The target is a DksA C4-type domain-containing protein from Streptomyces.

Target sequence: MSDLSRSERIRLNEGLRDWLAYQLRQTERTLDELKREEEEDRRRREVARIEMSWKLQPARVEGAQPMLHRGNCGLYRTQLGYLDKEHVVIALEEFPELVMCEVCAPWGSLGIPRPPGQPGE

Starting binder: GSIEELARAIARIFRDILGEDVEYYVEDGKIYIRLKNGEIVEFNPYEATPEFVKMMARIYARALQ

In silico complex, binder last:
């Protein structure tokens, strides 16, 4: 029954501790990798959603026209909500005074020709 | 507060233009209008002028026809 002395138990538990620490490090690496992959997937889905949408910038001064942008346009980052193509087509029919952003060129993603002679930018 | 009052006012404009009830809520300093069909319209309170709100409501009203 003297299978394990105190010094033997100390040595065995030190070895177990080292083995568990190794396993913990491997598990932590796996968790970090999976979390990065999950965040990347989330970001990719959000980018795709925004790329399939448009947004309307309200007129900021009297007499100015509201402006249509692609959802991902960097010149207008205040997000008032995104419109799908059906709502954009309706907006253009209902509000012929709408101006399209020349930088993000939303007509391209709408599949329509560039609007002629827009009023001042 | 005043953002809640603005949300209520925006919802009234939507109800008037759509001819149907809508719900509203405020989250993270933004105003959301929920339509009967489940669509959600987001407004930045600092840029939600009555003219802009009416324009958005007319777009969604037309889409419901």
């Amino acid at each position: 029954m003297s299978d394990l002395s105190r010094s033997e138990r100390i040595r065995l538990n030190e070895g177990l501790r080292d083995w568990l620490a190794y396993q913990l490090r491997q598990t932590e690496r796996t968790l970090d990798e999976l979390k990065r992959e999950e965040e990347e997937d989330r970001r990719r889905r959000e980018v795709a959603r925004i790329e399939m949408s448009w947004k309307l910038q309200p007129a900021r001064v009297e007499g100015a026209q509201p402006m249509l942008h692609r959802g991902n346009c960097g010149l207008y980052r205040t997000q008032l909500g995104y419109l799908d193509k059906e709502h954009v087509v309706i907006a253009l029919e209902e509000f012929p005074e709408l101006v399209m952003c020349e930088v993000c060129a939303p007509w391209g993603s709408l599949g329509i020709p560039r609007p002629p002679g827009q009023p001042g930018e | 507060g005043s953002i809640e009052e603005l949300a209520r006012a925006i919802a009234r404009i939507f109800r008037d233009i759509l001819g149907e009830d809508v719900e509203y809520y405020v989250e993270d300093g933004k105003i959301y209008i929920r339509l009967k069909n489940g669509e959600i319209v987001e407004f930045n309170p600092y840029e939600a002028t009555p003219e802009f709100v009416k324009m958005m409501a007319r777009i969604y009203a037309r889409a419901l026809q």

All structures and binding effects here are computed predictions, however plausible, and none has been measured.

## Candidate 1: A63->N

The A63->N variant should bind the target less tightly than the parent, the starting binder. A63, in the binder's second helix, rests against target H87. Asparagine adds a hydrogen bond to H87 and reaches target I90, while binder N44 loses target T78. Burying a polar amide may cost more than the bond returns.

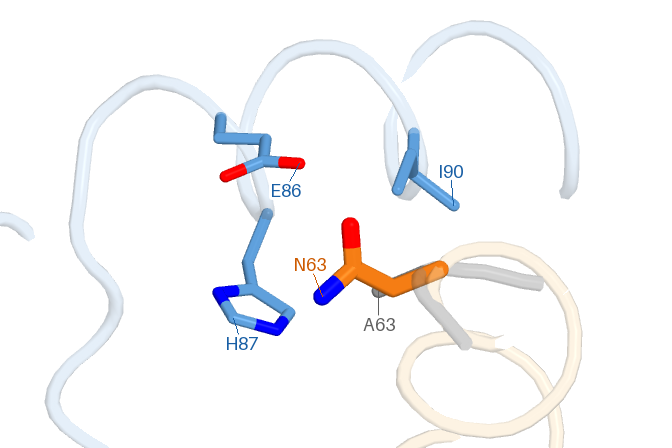
A63->N near target E86, H87 and I90, with the old side chain gray, the new one orange and target residues blue. The close-ups each come from a single predicted structure, whose polar contacts are dashed; some don't hold up in repeat predictions, and the text doesn't count them.

## Candidate 2: F52->W

If F52->W is made, binding is likely to be poorer. F52, also in helix 2, sits against target L56, P58 and L80. Tryptophan loses L56, and binder E42 and N44 lose target L80 and T78, respectively. The larger ring probably fits this hydrophobic patch less well.

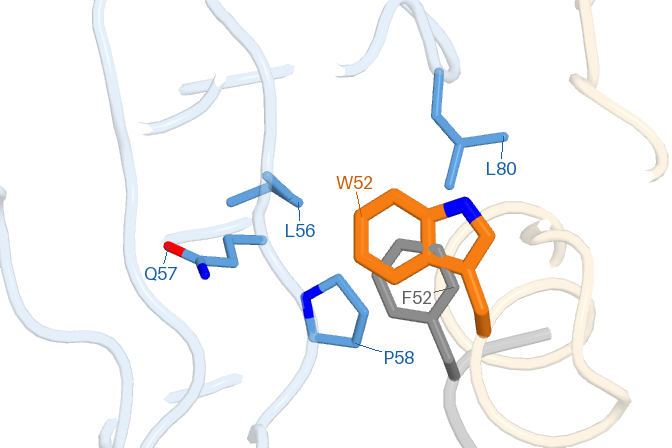
F52->W with target L56, Q57, P58 and L80.

## Candidate 3: M55->Y

With M55->Y, the complex is predicted to form less readily. M55 in helix 2 lies against target P66 and F95, and tyrosine extends to target L56 and L98. However, binder I59 loses target I90, and binder N44 and E47 lose target T78. The rigid ring may gain its contacts by displacing its neighbors.

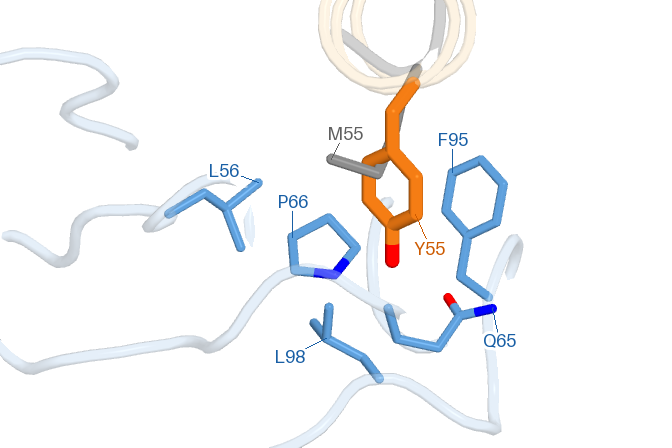
M55->Y with target L56, Q65, P66, F95 and L98.

## Candidate 4: F52->K

The binder with F52->K should bind less avidly than the parent. Lysine keeps target P58 and L80, trading the packing on target L56 for hydrogen bonds to its backbone and to target Y76. Binder E47 also loses its salt bridge to target R60. A flexible, charged chain seems a poor substitute for phenylalanine on this nonpolar surface.

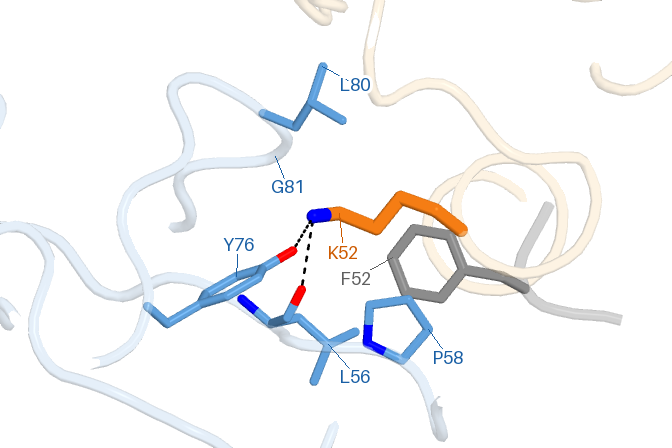
F52->K with target L56, P58, Y76, L80 and G81.

## Candidate 5: R62->D

Under R62->D, the modelled interface becomes weaker. R62, late in helix 2, lies against target I90 and E94 and forms salt bridges with E93 and E94. Aspartate loses the bridges and puts a negative charge beside E94, so attraction presumably turns to repulsion.

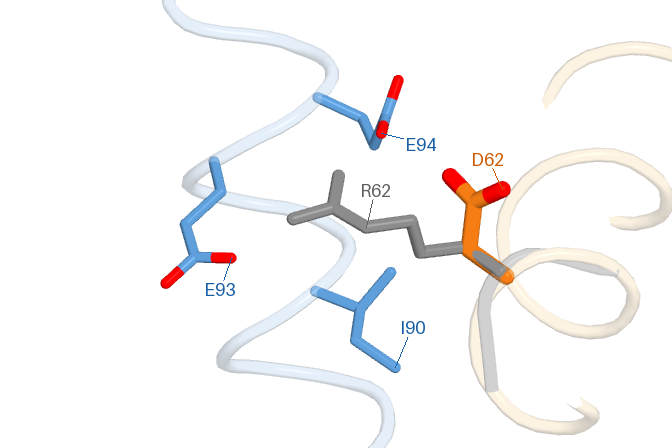
R62->D with target I90, E93 and E94.

## Candidate 6: E42->Y

The E42->Y variant should bind about as well as the parent. E42, on the binder's third strand, touches target L80. Tyrosine keeps that contact and adds target G81, with no evident benefit. The parent is retained.

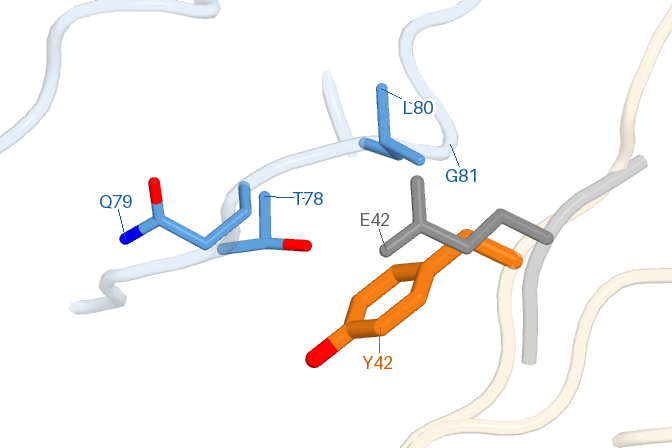
E42->Y with target T78, Q79, L80 and G81.

## Candidate 7: E42->M

If E42->M is made, binding is likely to be comparable. Methionine meets target L80 just as glutamate does, suggesting that this contact needs no charge. The mutation is not kept.

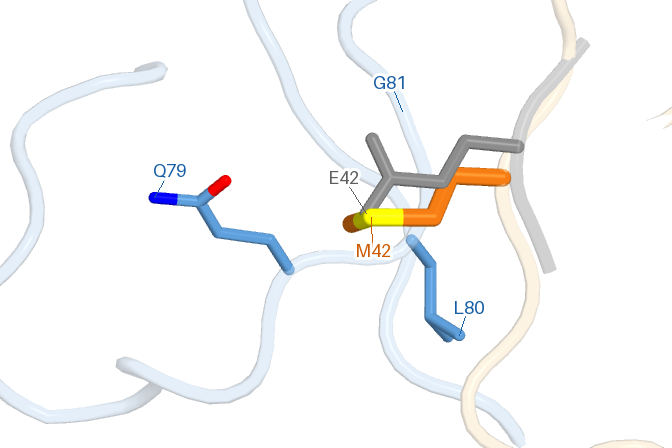
E42->M with target Q79, L80 and G81.

## Candidate 8: R62->H

With R62->H, the complex is expected to form less readily. Histidine still touches target I90 and E94, but a hydrogen bond to E94 replaces the salt bridges, and binder R58 loses its own bridge to E94. As with aspartate, this acidic patch appears to miss a long, positive side chain.

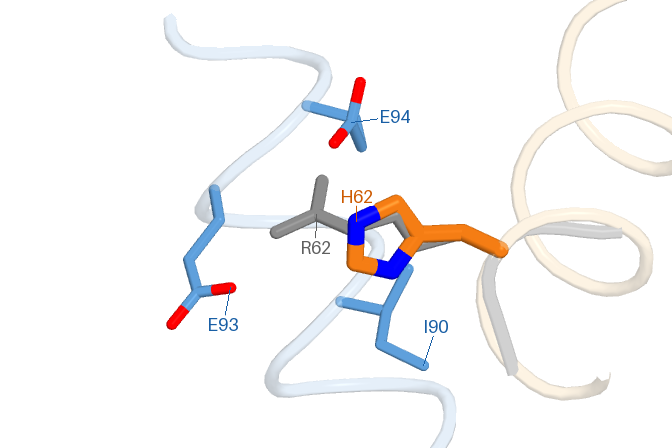
R62->H with target I90, E93 and E94.

## Candidate 9: E39->R

The binder with E39->R should bind less avidly than the parent. E39 on strand 3 sits near the like charge of target D84. Arginine forms salt bridges with target D84 and E86 and touches H87, which looks favorable. Binder E42 and N44 lose target L80 and T78, but other packing appears, so the contacts do not readily explain the result.

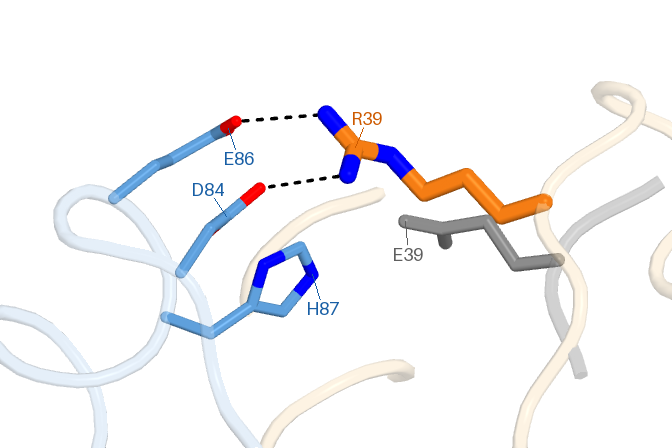
E39->R with target D84, E86 and H87.

## Candidate 10: E42->D

Under E42->D, the predicted interface is neither stronger nor weaker. The shorter acid keeps target L80 and adds a hydrogen bond to the backbone of target G81, perhaps too exposed to water to matter. E42 stays.

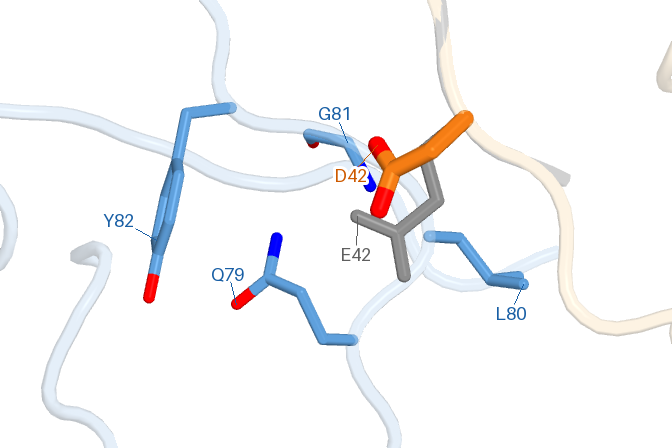
E42->D with target Q79, L80, G81 and Y82.

## Candidate 11: N44->D

The N44->D variant should bind more tightly than the parent. N44, in the loop after strand 3, touches target T78 and L80, whereas aspartate keeps only L80. Binder E42 gains a hydrogen bond to the target G81 backbone and binder E39 no longer sits close to target D84, though binder E47 loses target R60 and T78. Aspartate may settle the loop in a better position, but the contacts leave the cause uncertain. This variant becomes the parent.

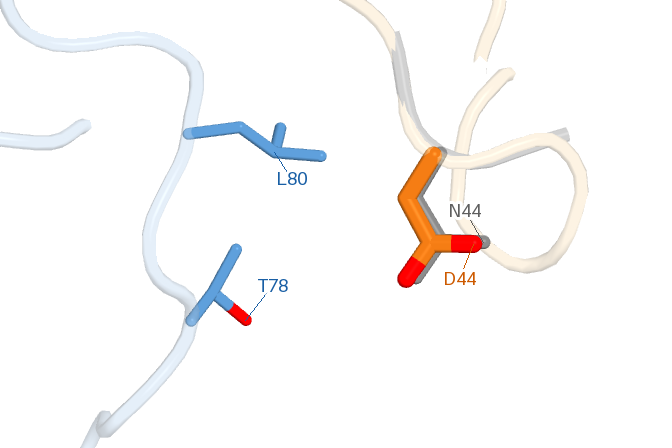
N44->D with target T78 and L80.

## Candidate 12: F52->Y

If F52->Y is made, binding is likely to be poorer than the new parent's. Tyrosine touches target L56 and P58, as phenylalanine does here, but binder E42 loses its hydrogen bond to target G81. Even an added hydroxyl seems to disturb the fit.

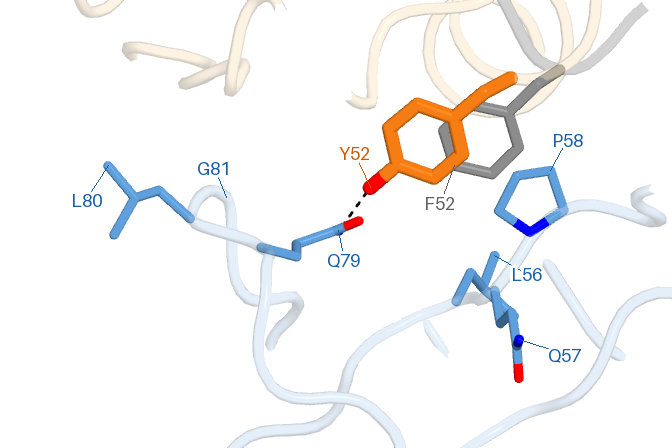
F52->Y with target L56, Q57, P58, Q79, L80 and G81.

## Candidate 13: M55->A

With M55->A, the complex is predicted to form far less readily. In this parent, M55 nestles against target L56, P66 and F95. The alanine variant cannot be placed reliably on the target, so its contacts are unknown. Methionine probably serves as a hydrophobic anchor that a methyl group cannot replace.

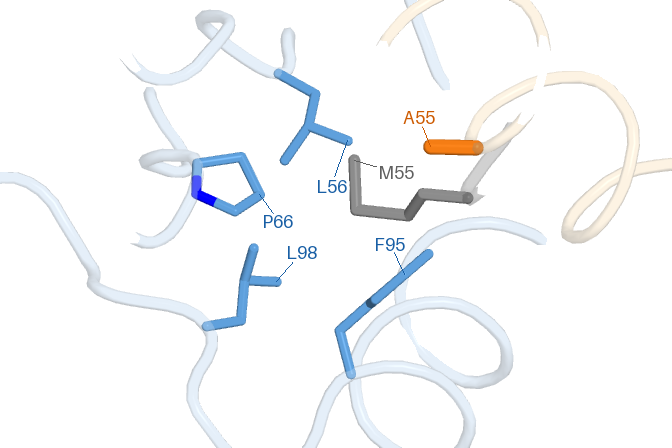
M55->A with target L56, P66, F95 and L98.

## Candidate 14: E42->T

The binder with E42->T should bind about as avidly as the parent. Threonine keeps target L80 and gives up the hydrogen bond to target G81, again suggesting that this bond contributes little. The parent is unchanged.

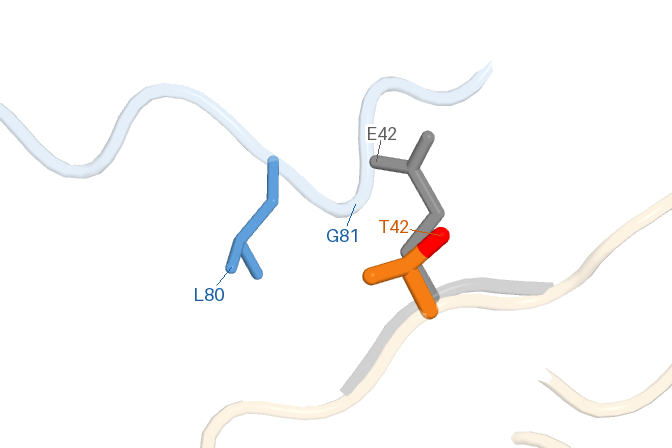
E42->T with target L80 and G81.

## Candidate 15: M56->K

Under M56->K, the modelled interface becomes stronger. Binder M56, in helix 2, only grazes target L56 and L83, whereas lysine settles against target L56. Its hydrocarbon stem may supply packing while its charged tip stays in water, although no salt bridge appears. The mutation joins N44->D in the parent.

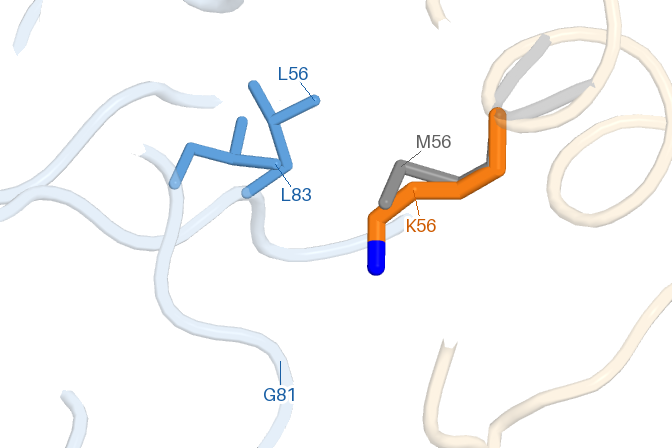
Binder M56->K with target L56, G81 and L83.

## Candidate 16: D44->Y

The D44->Y variant should bind much less tightly than the parent. Tyrosine touches target L80 as aspartate does, while binder E47 loses its packing against target Y76. That small change hardly explains so large a drop. The loop may need a compact residue, and possibly its negative charge.

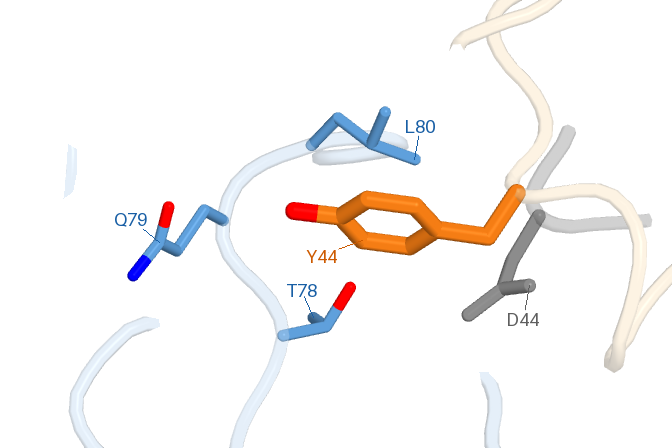
D44->Y with target T78, Q79 and L80.

## Candidate 17: E4->R

If E4->R is made, binding is likely to be comparable. Position 4 lies in the binder's first helix, and neither side chain makes lasting contact with the target, presumably why reversing the charge matters little. E4 is retained.

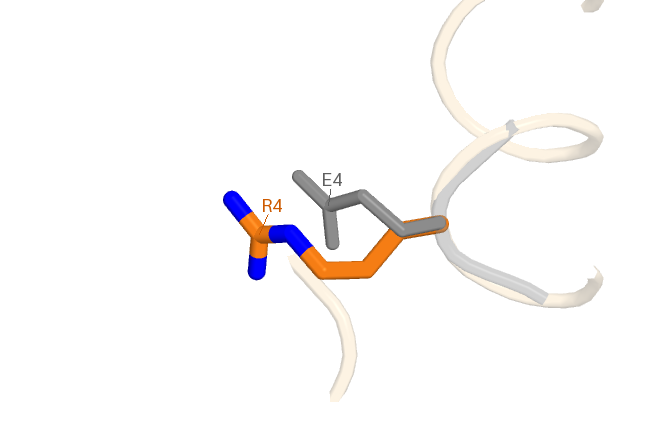
E4->R, with no target residue near enough to draw.

## Candidate 18: A63->L

With A63->L, the complex is expected to form less readily. Leucine extends the contact from target H87 to E86 and I90, and binder E39 gains a hydrogen bond to H87. Since polar asparagine and nonpolar leucine both fare worse than alanine, size is the likelier shared problem.

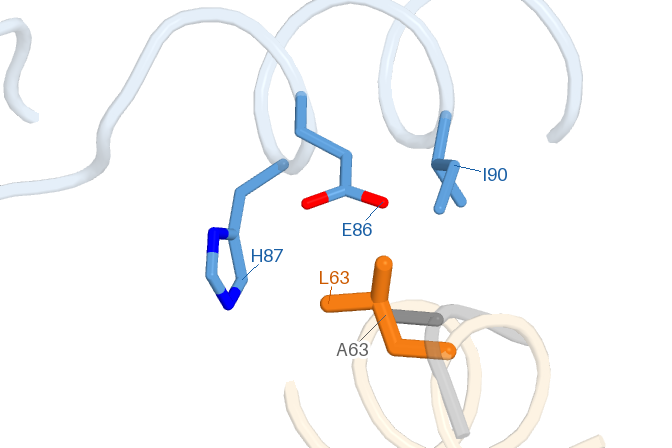
A63->L with target E86, H87 and I90.

## Candidate 19: I59->A

The binder with I59->A should bind far less avidly than the parent. I59, in helix 2, fits among target H87, I90, A91 and F95. With alanine, no dependable bound arrangement emerges. Removing the branched side chain probably leaves a hole in the hydrophobic center of the interface.

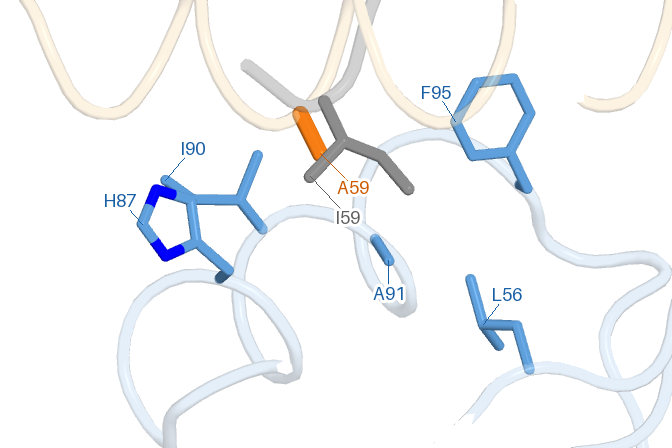
I59->A with target L56, H87, I90, A91 and F95.

## The resulting design

The best design is candidate 15, carrying N44->D/M56->K. It is predicted to bind far better than the starting binder, and its interface is modelled with confidence.

Final binder: GSIEELARAIARIFRDILGEDVEYYVEDGKIYIRLKNGEIVEFDPYEATPEFVKMKARIYARALQ

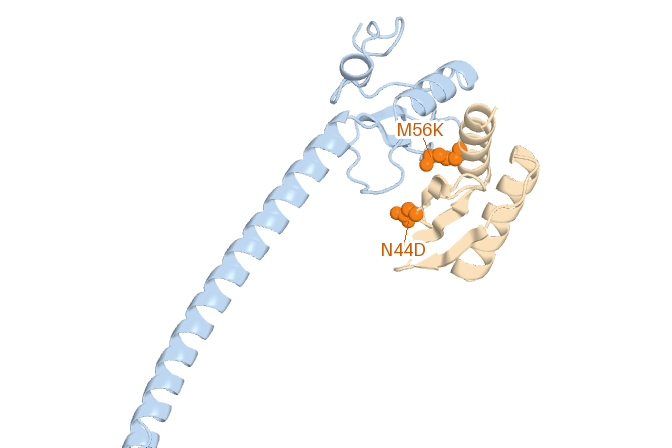
The final complex, with the target pale blue, the binder pale orange and the mutated side chains as orange spheres.

## What this target wants

The predictions favor a hydrophobic face on binder helix 2. M55 meets target L56, P66, F95 and L98, I59 meets target H87, I90, A91 and F95, and F52 covers target L56 and P58. Position 55 does best with flexible methionine, 59 needs more bulk than alanine, and 52 prefers a plain phenyl ring. Binder Y60, never varied, lies against target L83 and H87.

Around this core, the predictions favor arginine at 62 facing target E93 and E94, with binder R58 also pairing with E94. They also favor lysine at 56, a small residue at 63, and aspartate at 44 beside target L80. Positions 42 and 4 tolerate the substitutions tried.

The changes to avoid are alanine at 55 or 59 and tyrosine at 44, which bring the largest predicted losses, followed by replacing F52, removing the positive charge at 62, enlarging A63, or placing tyrosine at 55 or arginine at 39. Extra contacts alone are a poor guide, since several candidates gain them and are still predicted to bind less well.